Interviewer: Which surface of the target does the binder cover?

Designer: An exposed sheet edge, with a neighbouring helix and loops, on a sacsin N-terminal ATP-binding-like domain-containing protein from Burkholderiales. The structures and outcomes we discuss are all computed, not measured.

Interviewer: The target sequence is MASNYEGICEENRESYGTKGAQKSGKLAAGLYDDRTHFIFELLQNAEDALGRRGDWHGSRKVAFTLKPTRLTLSHFGKPFDEADVRSVCDIAESTKNESSIGRFGLGFKSVYTVTDLPEIHSGDEDFAIENYVFPKRLERSARAANETQIILPLKPGDTSAAQDITAGFRHLGPGALLFLRHIDEINWSVEGGASGFYLRTPPKRSDPMSSSSR

The starting 64-residue minibinder is MNIQFFKIDADTFEKAKEDLEEIIEKIEKNEDTDGVIYFEVDEKDPEAQEIKEEVRELLRKLLR

Predicted structure:
């Protein structure tokens, strides 16, 4: 069952006000001089979501698809619940910058370097985030079972964003996967352009069996 | 820990397969190797997407 987006909006309006939310969002966006840093933050969020699955035998891939006006991230980690919705809609100031804060912390706010209106489609949740803190209901996206989609419409008039993001994919390097325990593949594609993948070699042969049917 | 980055630089499936076989052999020789394999293609090459997916599928089978 989807979260009560209207209720969350009411709570956040009472707690933060519209002007306070806008000021805090602008400050959070300004913390990230490297506009492609959000790629690592989204990878970390997907990693944590995969870590929250107990016995997961499905895909451990994170896929980025860049189109002319939007970037979509897809993964199969544990779907969003209400705590996750509240976490991505929290003001950076209210998170107190402590590691014990909600699952998304300050890192998710880095997406605002490339978008003004992120969308999240995960489990029963389908919403956009208005003004950094207000979840607004969207129609359910077409997606596979257990798929999470994070959609970042690129800021209008930002003619360098797609190019910068593509360079970011190429410059992830081996560090993108070597510090992650649950993600085993990063796939990226640019519509009408290049595409590639990073694939982790197995950490050790613990006799994984060529198949589970053995 | 031995960390390695393997970049496949090939414009045909046959060349990619040769590079892949060398990479797999190196990994098999050093069981303590932790690594990342990278491959990319440019859409200008009309076969490029097929080559990428074939290489990816072969890697997934061999590294399983």
């Amino acid at each position: 069952m989807a979260s009560n987006y209207e209720g969350i909006c009411e709570e956040n309006r009472e707690s933060y006000g519209t002007k306070g939310a806008q000021k805090s969002g602008k400050l959070a966006a300004g913390l990230y001089d490297d506009r492609t840093h959000f790629i690592f933050e989204l990878l970390q969020n997907a990693e944590d979501a995969l870590g929250r699955r107990g016995d997961w035998h499905g895909s451990r891939k994170v896929a980025f698809t860049l189109k002319p006006t939007r970037l979509t991230l897809s993964h199969f980690g544990k779907p969003f619940d209400e705590a996750d919705v509240r976490s991505v809609c929290d003001i950076a100031e209210s998170t107190k910058n402590e590691s014990s804060i909600g699952r998304f912390g300050l890192g998710f706010k880095s997406v605002y370097t490339v978008t003004d209106l992120p969308e999240i489609h995960s489990g029963d949740e389908d919403f956009a985030i208005e003004n950094y803190v207000f979840p607004k209901r969207l129609e359910r996206s077409a997606r596979a079972a257990n798929e999470t989609q994070i959609i970042l419409p690129l800021k209008p008039g930002d003619t360098s964003a797609a190019q910068d993001i593509t360079a970011g994919f190429r410059h992830l390097g081996p560090g993108a996967l070597l510090f992650l325990r649950h993600i085993d593949e990063i796939n990226w594609s640019v519509e009408g352009g290049a595409s590639g993948f990073y694939l982790r070699t197995p950490p050790k042969r613990s006799d994984p069996m060529s198949s589970s049917s053995r | 820990m031995n960390i390695q980055f393997f970049k496949i630089d090939a414009d045909t499936f046959e060349k990619a397969k040769e590079d892949l076989e060398e990479i797999i052999e190196k990994i098999e020789k050093n069981e303590d190797t932790d690594g990342v394999i990278y491959f990319e293609v440019d859409e200008k090459d009309p076969e490029a997407q097929e080559i990428k997916e074939e290489v990816r599928e072969l890697l997934r089978k061999l590294l399983r």

How do they meet?

Designer: The binder's second strand pairs with the target's edge strand through backbone hydrogen bonds to Ser195, Phe197, Leu199 and Thr201. Its first strand touches the target's helix at Pro174 and Leu178, while its second helix lies over Phe197 and Leu199. Every residue we number 170 or higher is the target's; the others are the binder's. Each mutant is built on, and compared with, the incumbent, the best design so far.

Interviewer: Tighter or looser binding after Glu28 to Ser, Val36 to Ala and Phe39 to Leu?

Designer: Looser, by prediction. On the pairing strand, Val36 touches Pro174, Leu177, Leu178 and Tyr198, whereas alanine reaches only Leu177. Leu39 retains the contacts with Phe197, and Ser28, in the first helix, adds a hydrogen bond with Lys204. Underfilling that hydrophobic patch is a plausible cost, though the edits aren't separated.

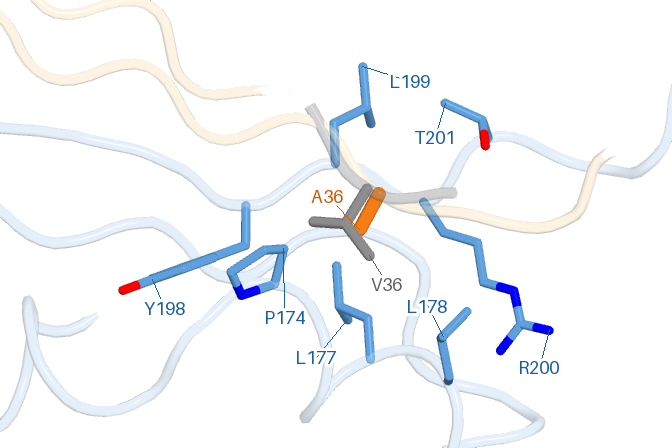
Val36 to Ala near Pro174, Leu177, Leu178 and Tyr198, with the old side chain gray, the new one orange and target residues blue. In every panel, a dashed line is a polar contact in that particular model; the text follows the consensus of the predictions, so the two can differ.

Interviewer: Do Phe5 to Tyr, Val41 to Ala and Glu43 to Val strengthen or weaken the complex?

Designer: They're predicted to strengthen it, and this mutant becomes the incumbent. Val43, in the loop after the pairing strand, keeps the backbone bond to Gly193 and adds packing on Gly192. A compact nonpolar group may suit that glycine turn. Ala41 still pairs with Ser195, and Tyr5, on the first strand, keeps Pro174 but loses Tyr198. The three share the credit.

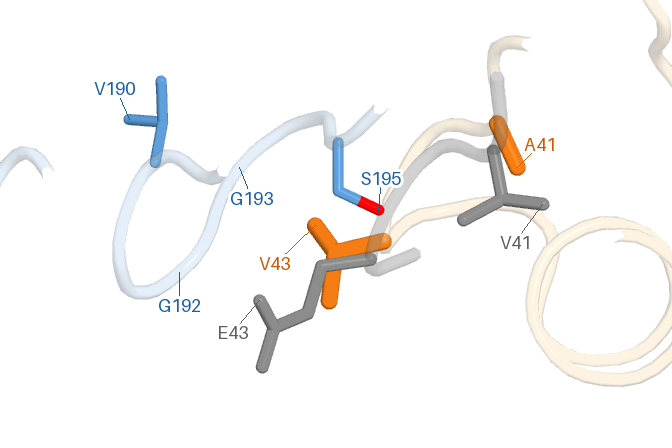
Glu43 to Val and Val41 to Ala near Gly192, Gly193 and Ser195.

Interviewer: Could Gly35 to Arg, Glu40 to Trp, Lys52 to Trp and Arg60 to Asn give a tighter hold?

Designer: No, a much looser predicted hold, in a shifted pose. Position 40 on the strand loses its salt bridge to Arg170, and position 60 on the second helix loses its bridge to Glu185. Arg35 gives up glycine's bonds to Arg200 and Thr201, though Trp52 still reaches Ser195 and Phe197. Added bulk and lost charge pairs could both contribute.

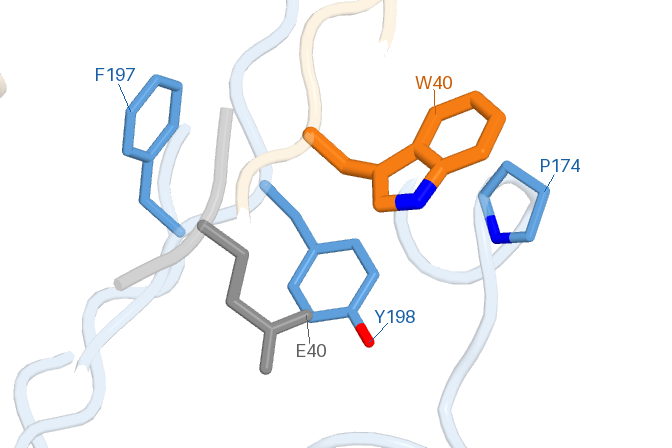
Glu40 to Trp near Pro174, Phe197 and Tyr198, with the old binder overlaid on the new pose.

Interviewer: Tighter or looser after Ile37 to Thr?

Designer: Probably looser, the prediction suggests. This strand position keeps its backbone bond to Leu199, but the smaller, more polar threonine no longer packs against Thr201. That may cost something in this setting.

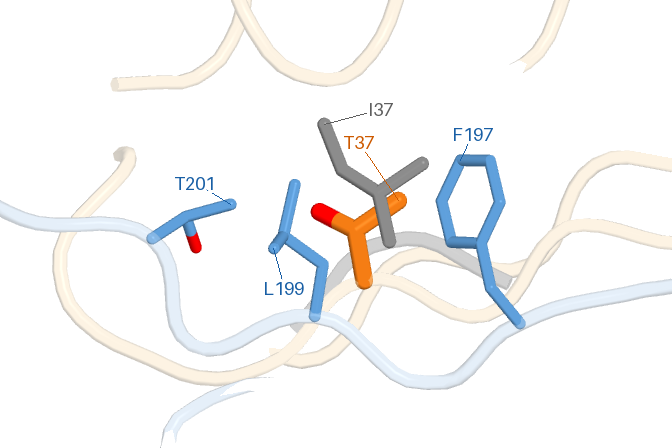
Ile37 to Thr beside Phe197, Leu199 and Thr201.

Interviewer: Does Gly35 to Val strengthen or weaken the complex?

Designer: It weakens the modelled complex. Valine still pairs with Thr201 and now packs against it, but the bond to Arg200 goes, as do the contacts Thr33 and Ile37 make with Thr201. Perhaps the new side chain sits poorly among these particular neighbours.

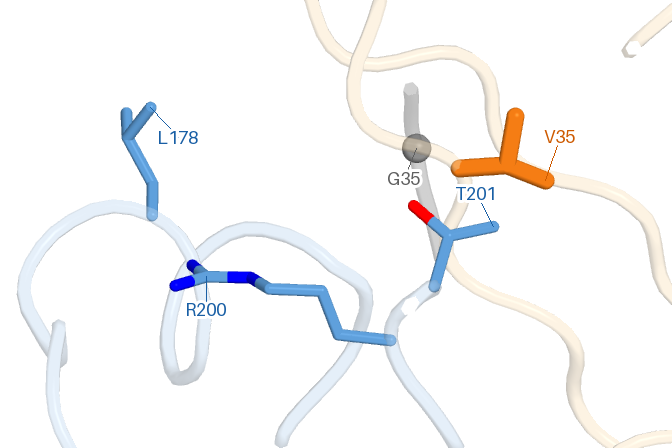
Gly35 to Val beside Leu178, Arg200 and Thr201.

Interviewer: Could Asp34 to Leu, Arg60 to Met and Leu63 to Val tighten the hold?

Designer: No, the computed hold is far looser. Leu34, at the strand's start, trades a salt bridge with Arg200 for packing. On the second helix, Met60 still touches Leu199 but cannot form a charge pair with Glu185, and Val63 shifts from Leu199 toward Pro202. I suspect the missing charge at 60, without being able to isolate it.

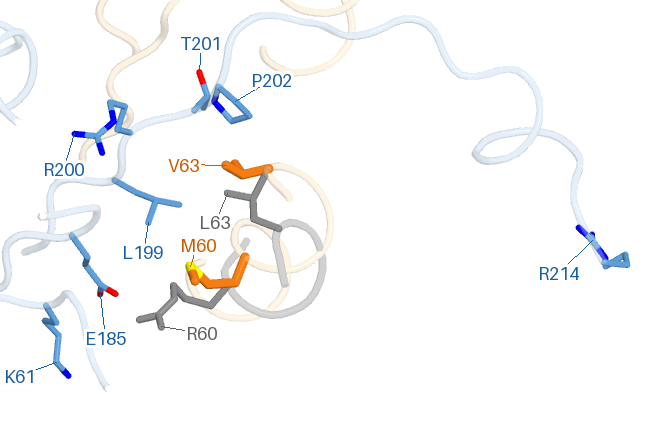
Leu63 to Val and Arg60 to Met near Glu185, Leu199, Thr201 and Pro202.

Interviewer: Tighter or looser after Thr33 to Val, Asp34 to Leu, Gly35 to Val and Ile37 to Thr?

Designer: Tighter in the prediction, so all four enter the incumbent. Leu34 lies against Arg200 and Pro203, presumably using arginine's long hydrocarbon stem. Val33, in the preceding loop, gives up its hydrogen bonds, while Val35 and Thr37 maintain the strand pairing. The contacts don't fully explain the gain. Alone, Val35 fares worse and Thr37 probably does, so their effects seem to depend on their neighbours.

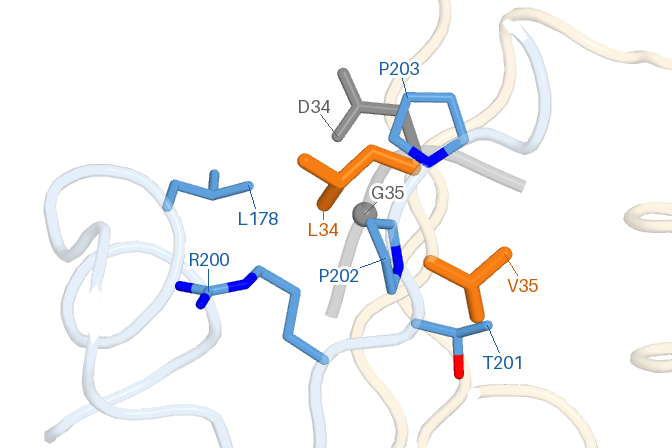
Asp34 to Leu and Gly35 to Val near Arg200, Thr201 and Pro203.

Interviewer: Does Lys44 to Gly strengthen or weaken the complex?

Designer: It weakens it greatly, by prediction. This loop lysine rests on Gly192, and glycine makes no lasting contact. Val43 also loses Gly192, and Gln49 and Lys52 lose contacts with Ser195. That is a wide effect for one small contact, so glycine's flexibility may be unsettling the loop.

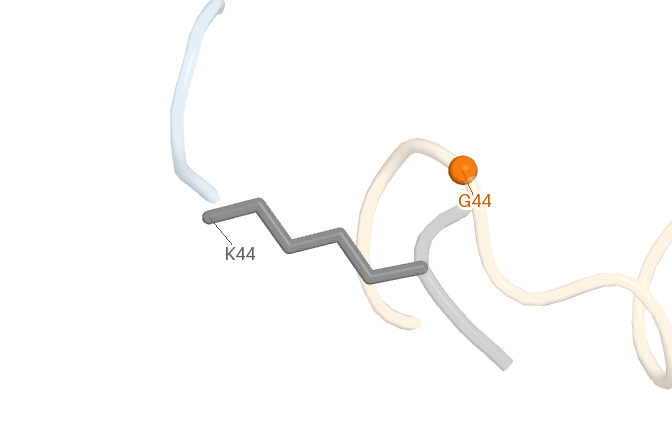
Lys44 to Gly, with the old binder overlaid on the new pose and no target residue near enough to draw.

Interviewer: Could Val36 to Leu, Thr37 to Trp and Arg60 to Gln give a tighter hold?

Designer: No, a far looser one is expected. Leu36 keeps Pro174 but leaves Leu177 and Leu178 for Arg200. Gln60 replaces salt bridges to Asp184 and Glu185 with a neutral hydrogen bond to Glu185. Trp37 adds contacts with Leu199 and Thr201, which apparently cannot compensate.

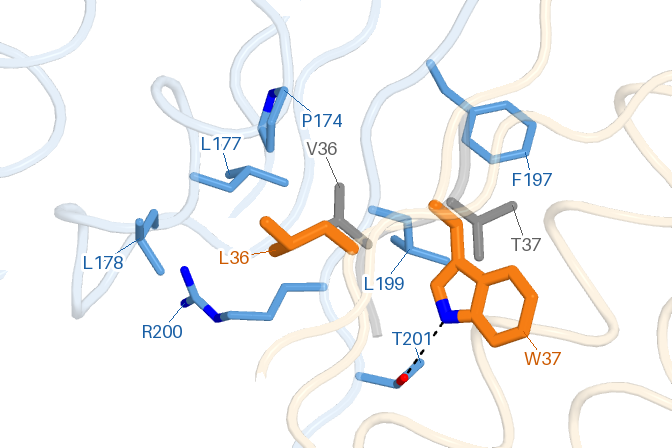
Val36 to Leu and Thr37 to Trp near Pro174, Leu177, Leu178, Leu199 and Thr201.

Interviewer: Tighter or looser after Arg56 to Asn?

Designer: Much looser, as modelled. From the second helix, arginine lies across Phe197 and forms a salt bridge with Glu185. Asparagine still touches both, but offers Glu185 only a hydrogen bond. With just one edit involved, this argues that a long, positive side chain matters here.

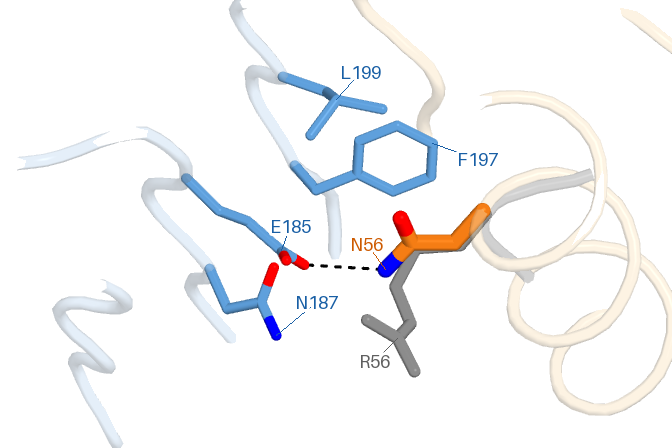
Arg56 to Asn beside Glu185, Phe197 and Leu199.

Interviewer: Does Thr37 to Ser strengthen or weaken the complex?

Designer: Neither, really, in the prediction, and the incumbent keeps threonine. Both residues bond to Leu199 through the backbone, so threonine's extra methyl group seems to add little.

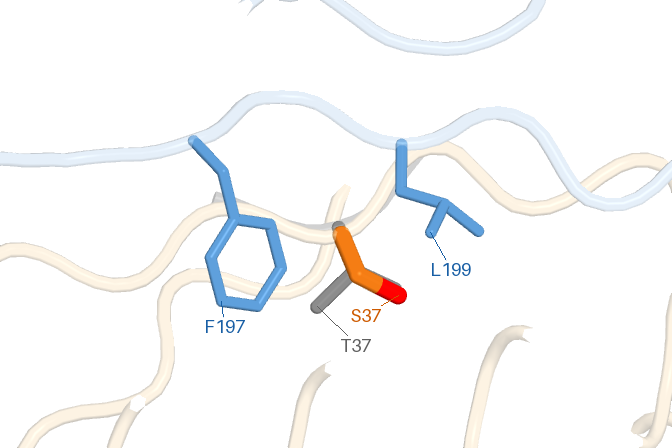
Thr37 to Ser beside Phe197 and Leu199.

Interviewer: Could Glu28 to Asp, Tyr38 to Phe and Glu40 to Val tighten the hold?

Designer: No, the predicted hold is much looser, and the pose moves. Val40 loses Arg170 and Trp188, Phe38 loses Tyr198, and position 28 contributes little either way. Residues 38 and 40 now take the backbone partners that belonged to 39 and 41, suggesting the strand has slipped by one residue. The original side chains may help fix its alignment.

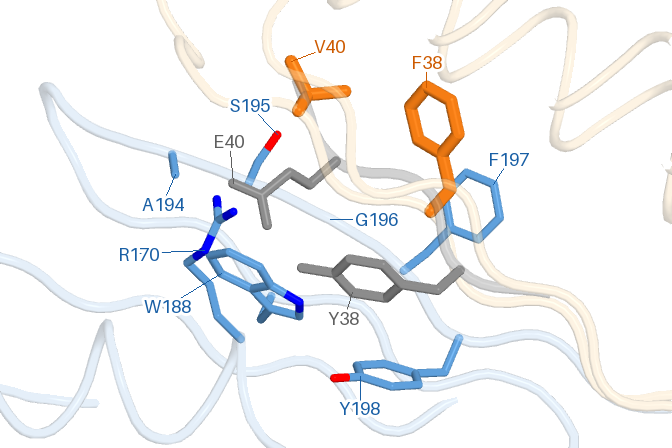
Glu40 to Val and Tyr38 to Phe near Arg170, Trp188, Phe197 and Tyr198.

Interviewer: Tighter or looser after Met1 to Tyr, Leu34 to Phe, Arg56 to Val and Arg60 to Phe?

Designer: Far looser by prediction, with no reliable placement of the binder. In the incumbent, the terminal Met1 and Leu34 touch Pro203, and both arginines pair with Glu185. Removing both charges is a likely problem, but there are no trustworthy new contacts to inspect.

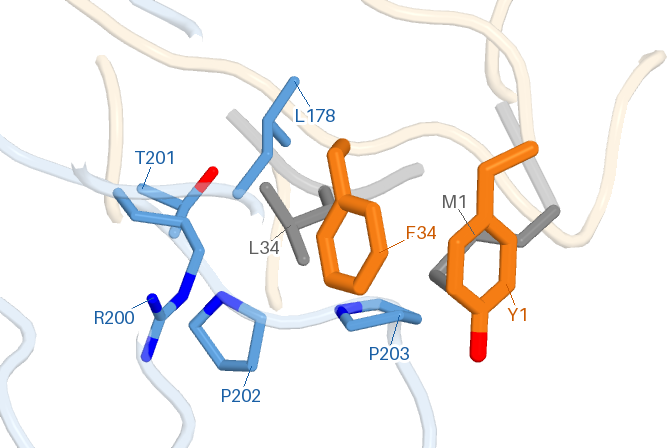
Leu34 to Phe and Met1 to Tyr near Arg200, Pro202 and Pro203.

Interviewer: Do Ile27 to Val, Tyr38 to Leu, Phe39 to Ile and Ala41 to Glu strengthen or weaken the complex?

Designer: They're predicted to weaken it severely, again leaving the pose uncertain. Ile27 normally touches Thr201 from the first helix, and Ala41 pairs with Ser195. Tyr38 and Phe39 cover Phe197, with Tyr38 also on Tyr198. Losing both rings may remove important packing, although any of the four could contribute.

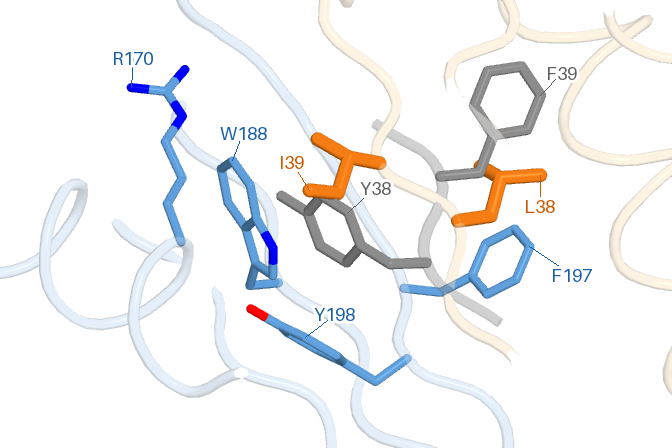
Phe39 to Ile and Tyr38 to Leu near Phe197 and Tyr198, with the mutant overlaid on the incumbent's pose.

Interviewer: Could Lys52 to Ala give a tighter hold?

Designer: No, the computed hold is far looser. Lysine reaches from the second helix to hydrogen-bond with Ser195 and pack on Phe197, whereas alanine only grazes the ring. Leu59 loses Phe197 too, and Arg56 loses packing on Glu185. The long side chain probably helps seat this helix.

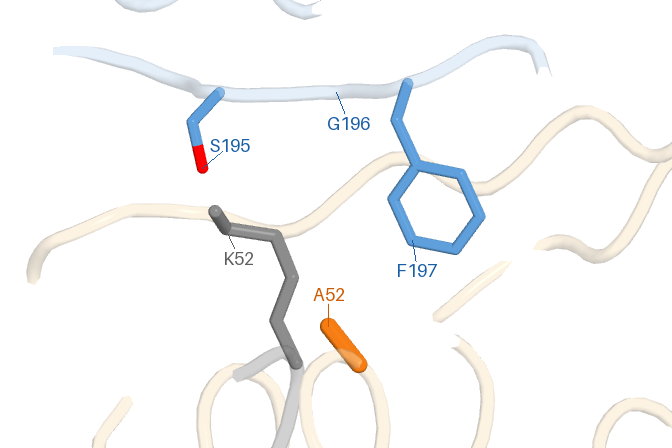
Lys52 to Ala beside Ser195, Gly196 and Phe197.

Interviewer: Tighter or looser after Glu31 to Pro?

Designer: Tighter, as predicted, making this mutant the incumbent. The position lies in the loop before the pairing strand. Backbone contacts with Lys204 and Arg205 persist, packing on Arg205 goes, and Ile27 gains Lys204. Proline restricts backbone motion, so it may hold the loop in a suitable shape.

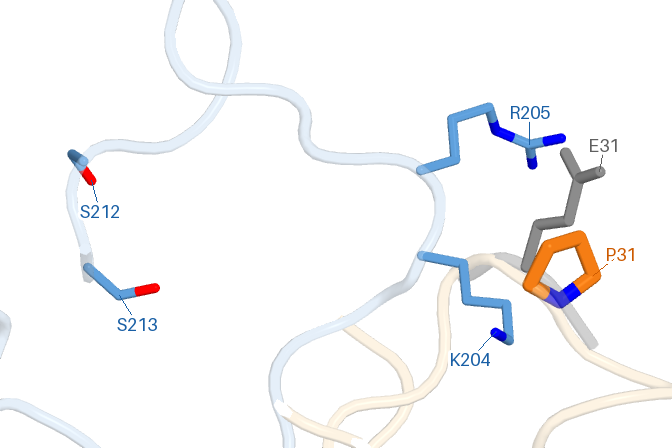
Glu31 to Pro near Lys204 and Arg205.

Interviewer: Do Asp32 to Ile, Val43 to Asn, Lys44 to Thr and Arg60 to Tyr strengthen or weaken the complex?

Designer: They weaken the modelled complex greatly. Asn43 adds hydrogen bonds to Ser189, Val190, Ala194 and Ser195, Thr44 touches Gly192, and loop residue 32 stays marginal. Tyr60 still reaches Glu185 and Leu199 but forms neither salt bridge. Extra hydrogen bonds need not pay, since polar groups must shed water to make them.

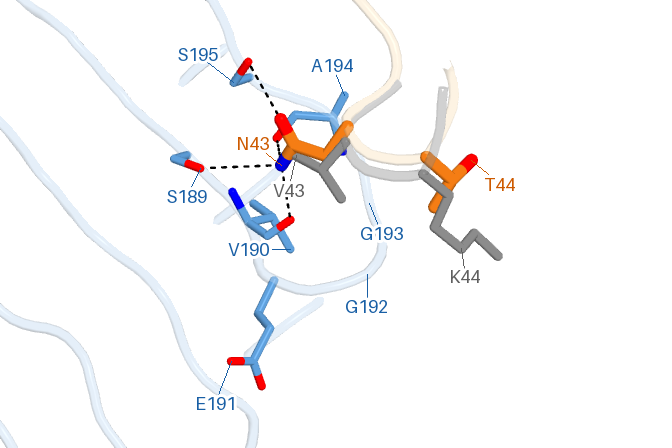
Val43 to Asn and Lys44 to Thr near Ser189, Val190, Gly192 and Ser195.

Interviewer: Could Tyr5 to Phe, Val35 to His, Val43 to Gln and Leu63 to Ile tighten the hold?

Designer: No, a looser hold is expected. Gln43 bonds to the backbone of Val190 and Ala194 but loses Gly192. Phe5 regains Tyr198, His35 preserves the pairing with Thr201, and Ile63 moves from Pro202 to Leu199. Ile27 also loses Lys204. No single contact clearly explains the result.

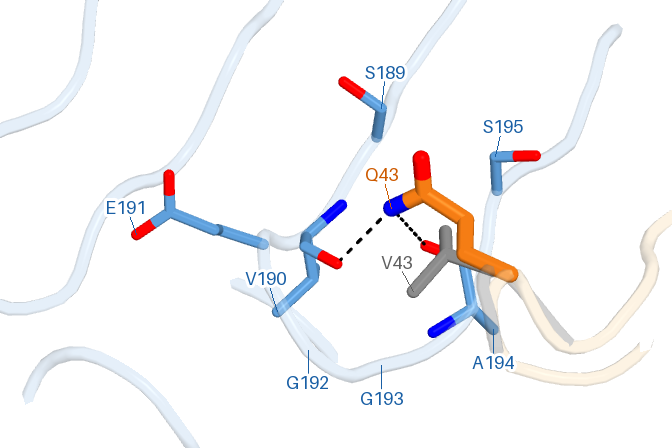
Val43 to Gln near Val190, Gly192, Gly193 and Ala194.

Interviewer: Which design comes out best overall?

Designer: The incumbent carrying Tyr5, Pro31, Val33, Leu34, Val35, Thr37, Ala41 and Val43. Its predicted binding is far better than the starting design's, with a confidently modelled interface.

Its sequence is MNIQYFKIDADTFEKAKEDLEEIIEKIEKNPDVLVVTYFEADVKDPEAQEIKEEVRELLRKLLR

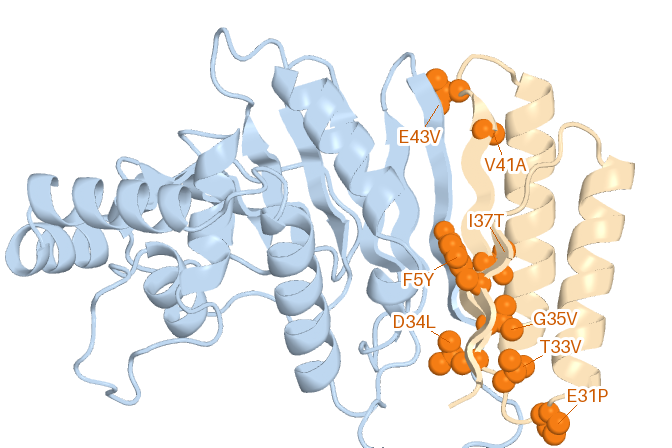
The whole final complex, with the target pale blue, the binder pale orange and side chains that differ from the start as orange spheres.

Interviewer: What does this target want from a binder?

Designer: The predictions favor a strand paired through binder positions 35, 37, 39 and 41, with a helix supplying long, positive side chains. Single edits support Lys52 over Ser195 and Phe197, and Arg56 against Glu185. They also favor proline at 31 and lysine over glycine at 44, while 37 accepts threonine or serine.

Evidence from grouped edits is less direct. It favors Arg60 facing Asp184 and Glu185, Glu40 facing Arg170, Val36 on the hydrophobic helix patch, and rings at 38 and 39 over Phe197. Nonpolar Leu34 and Val43 suit the strand's ends in their respective combinations.

The predictions argue against shortening or neutralising the helix's positive residues, making the loop at 44 more flexible, or trading salt bridges and packing for neutral hydrogen bonds.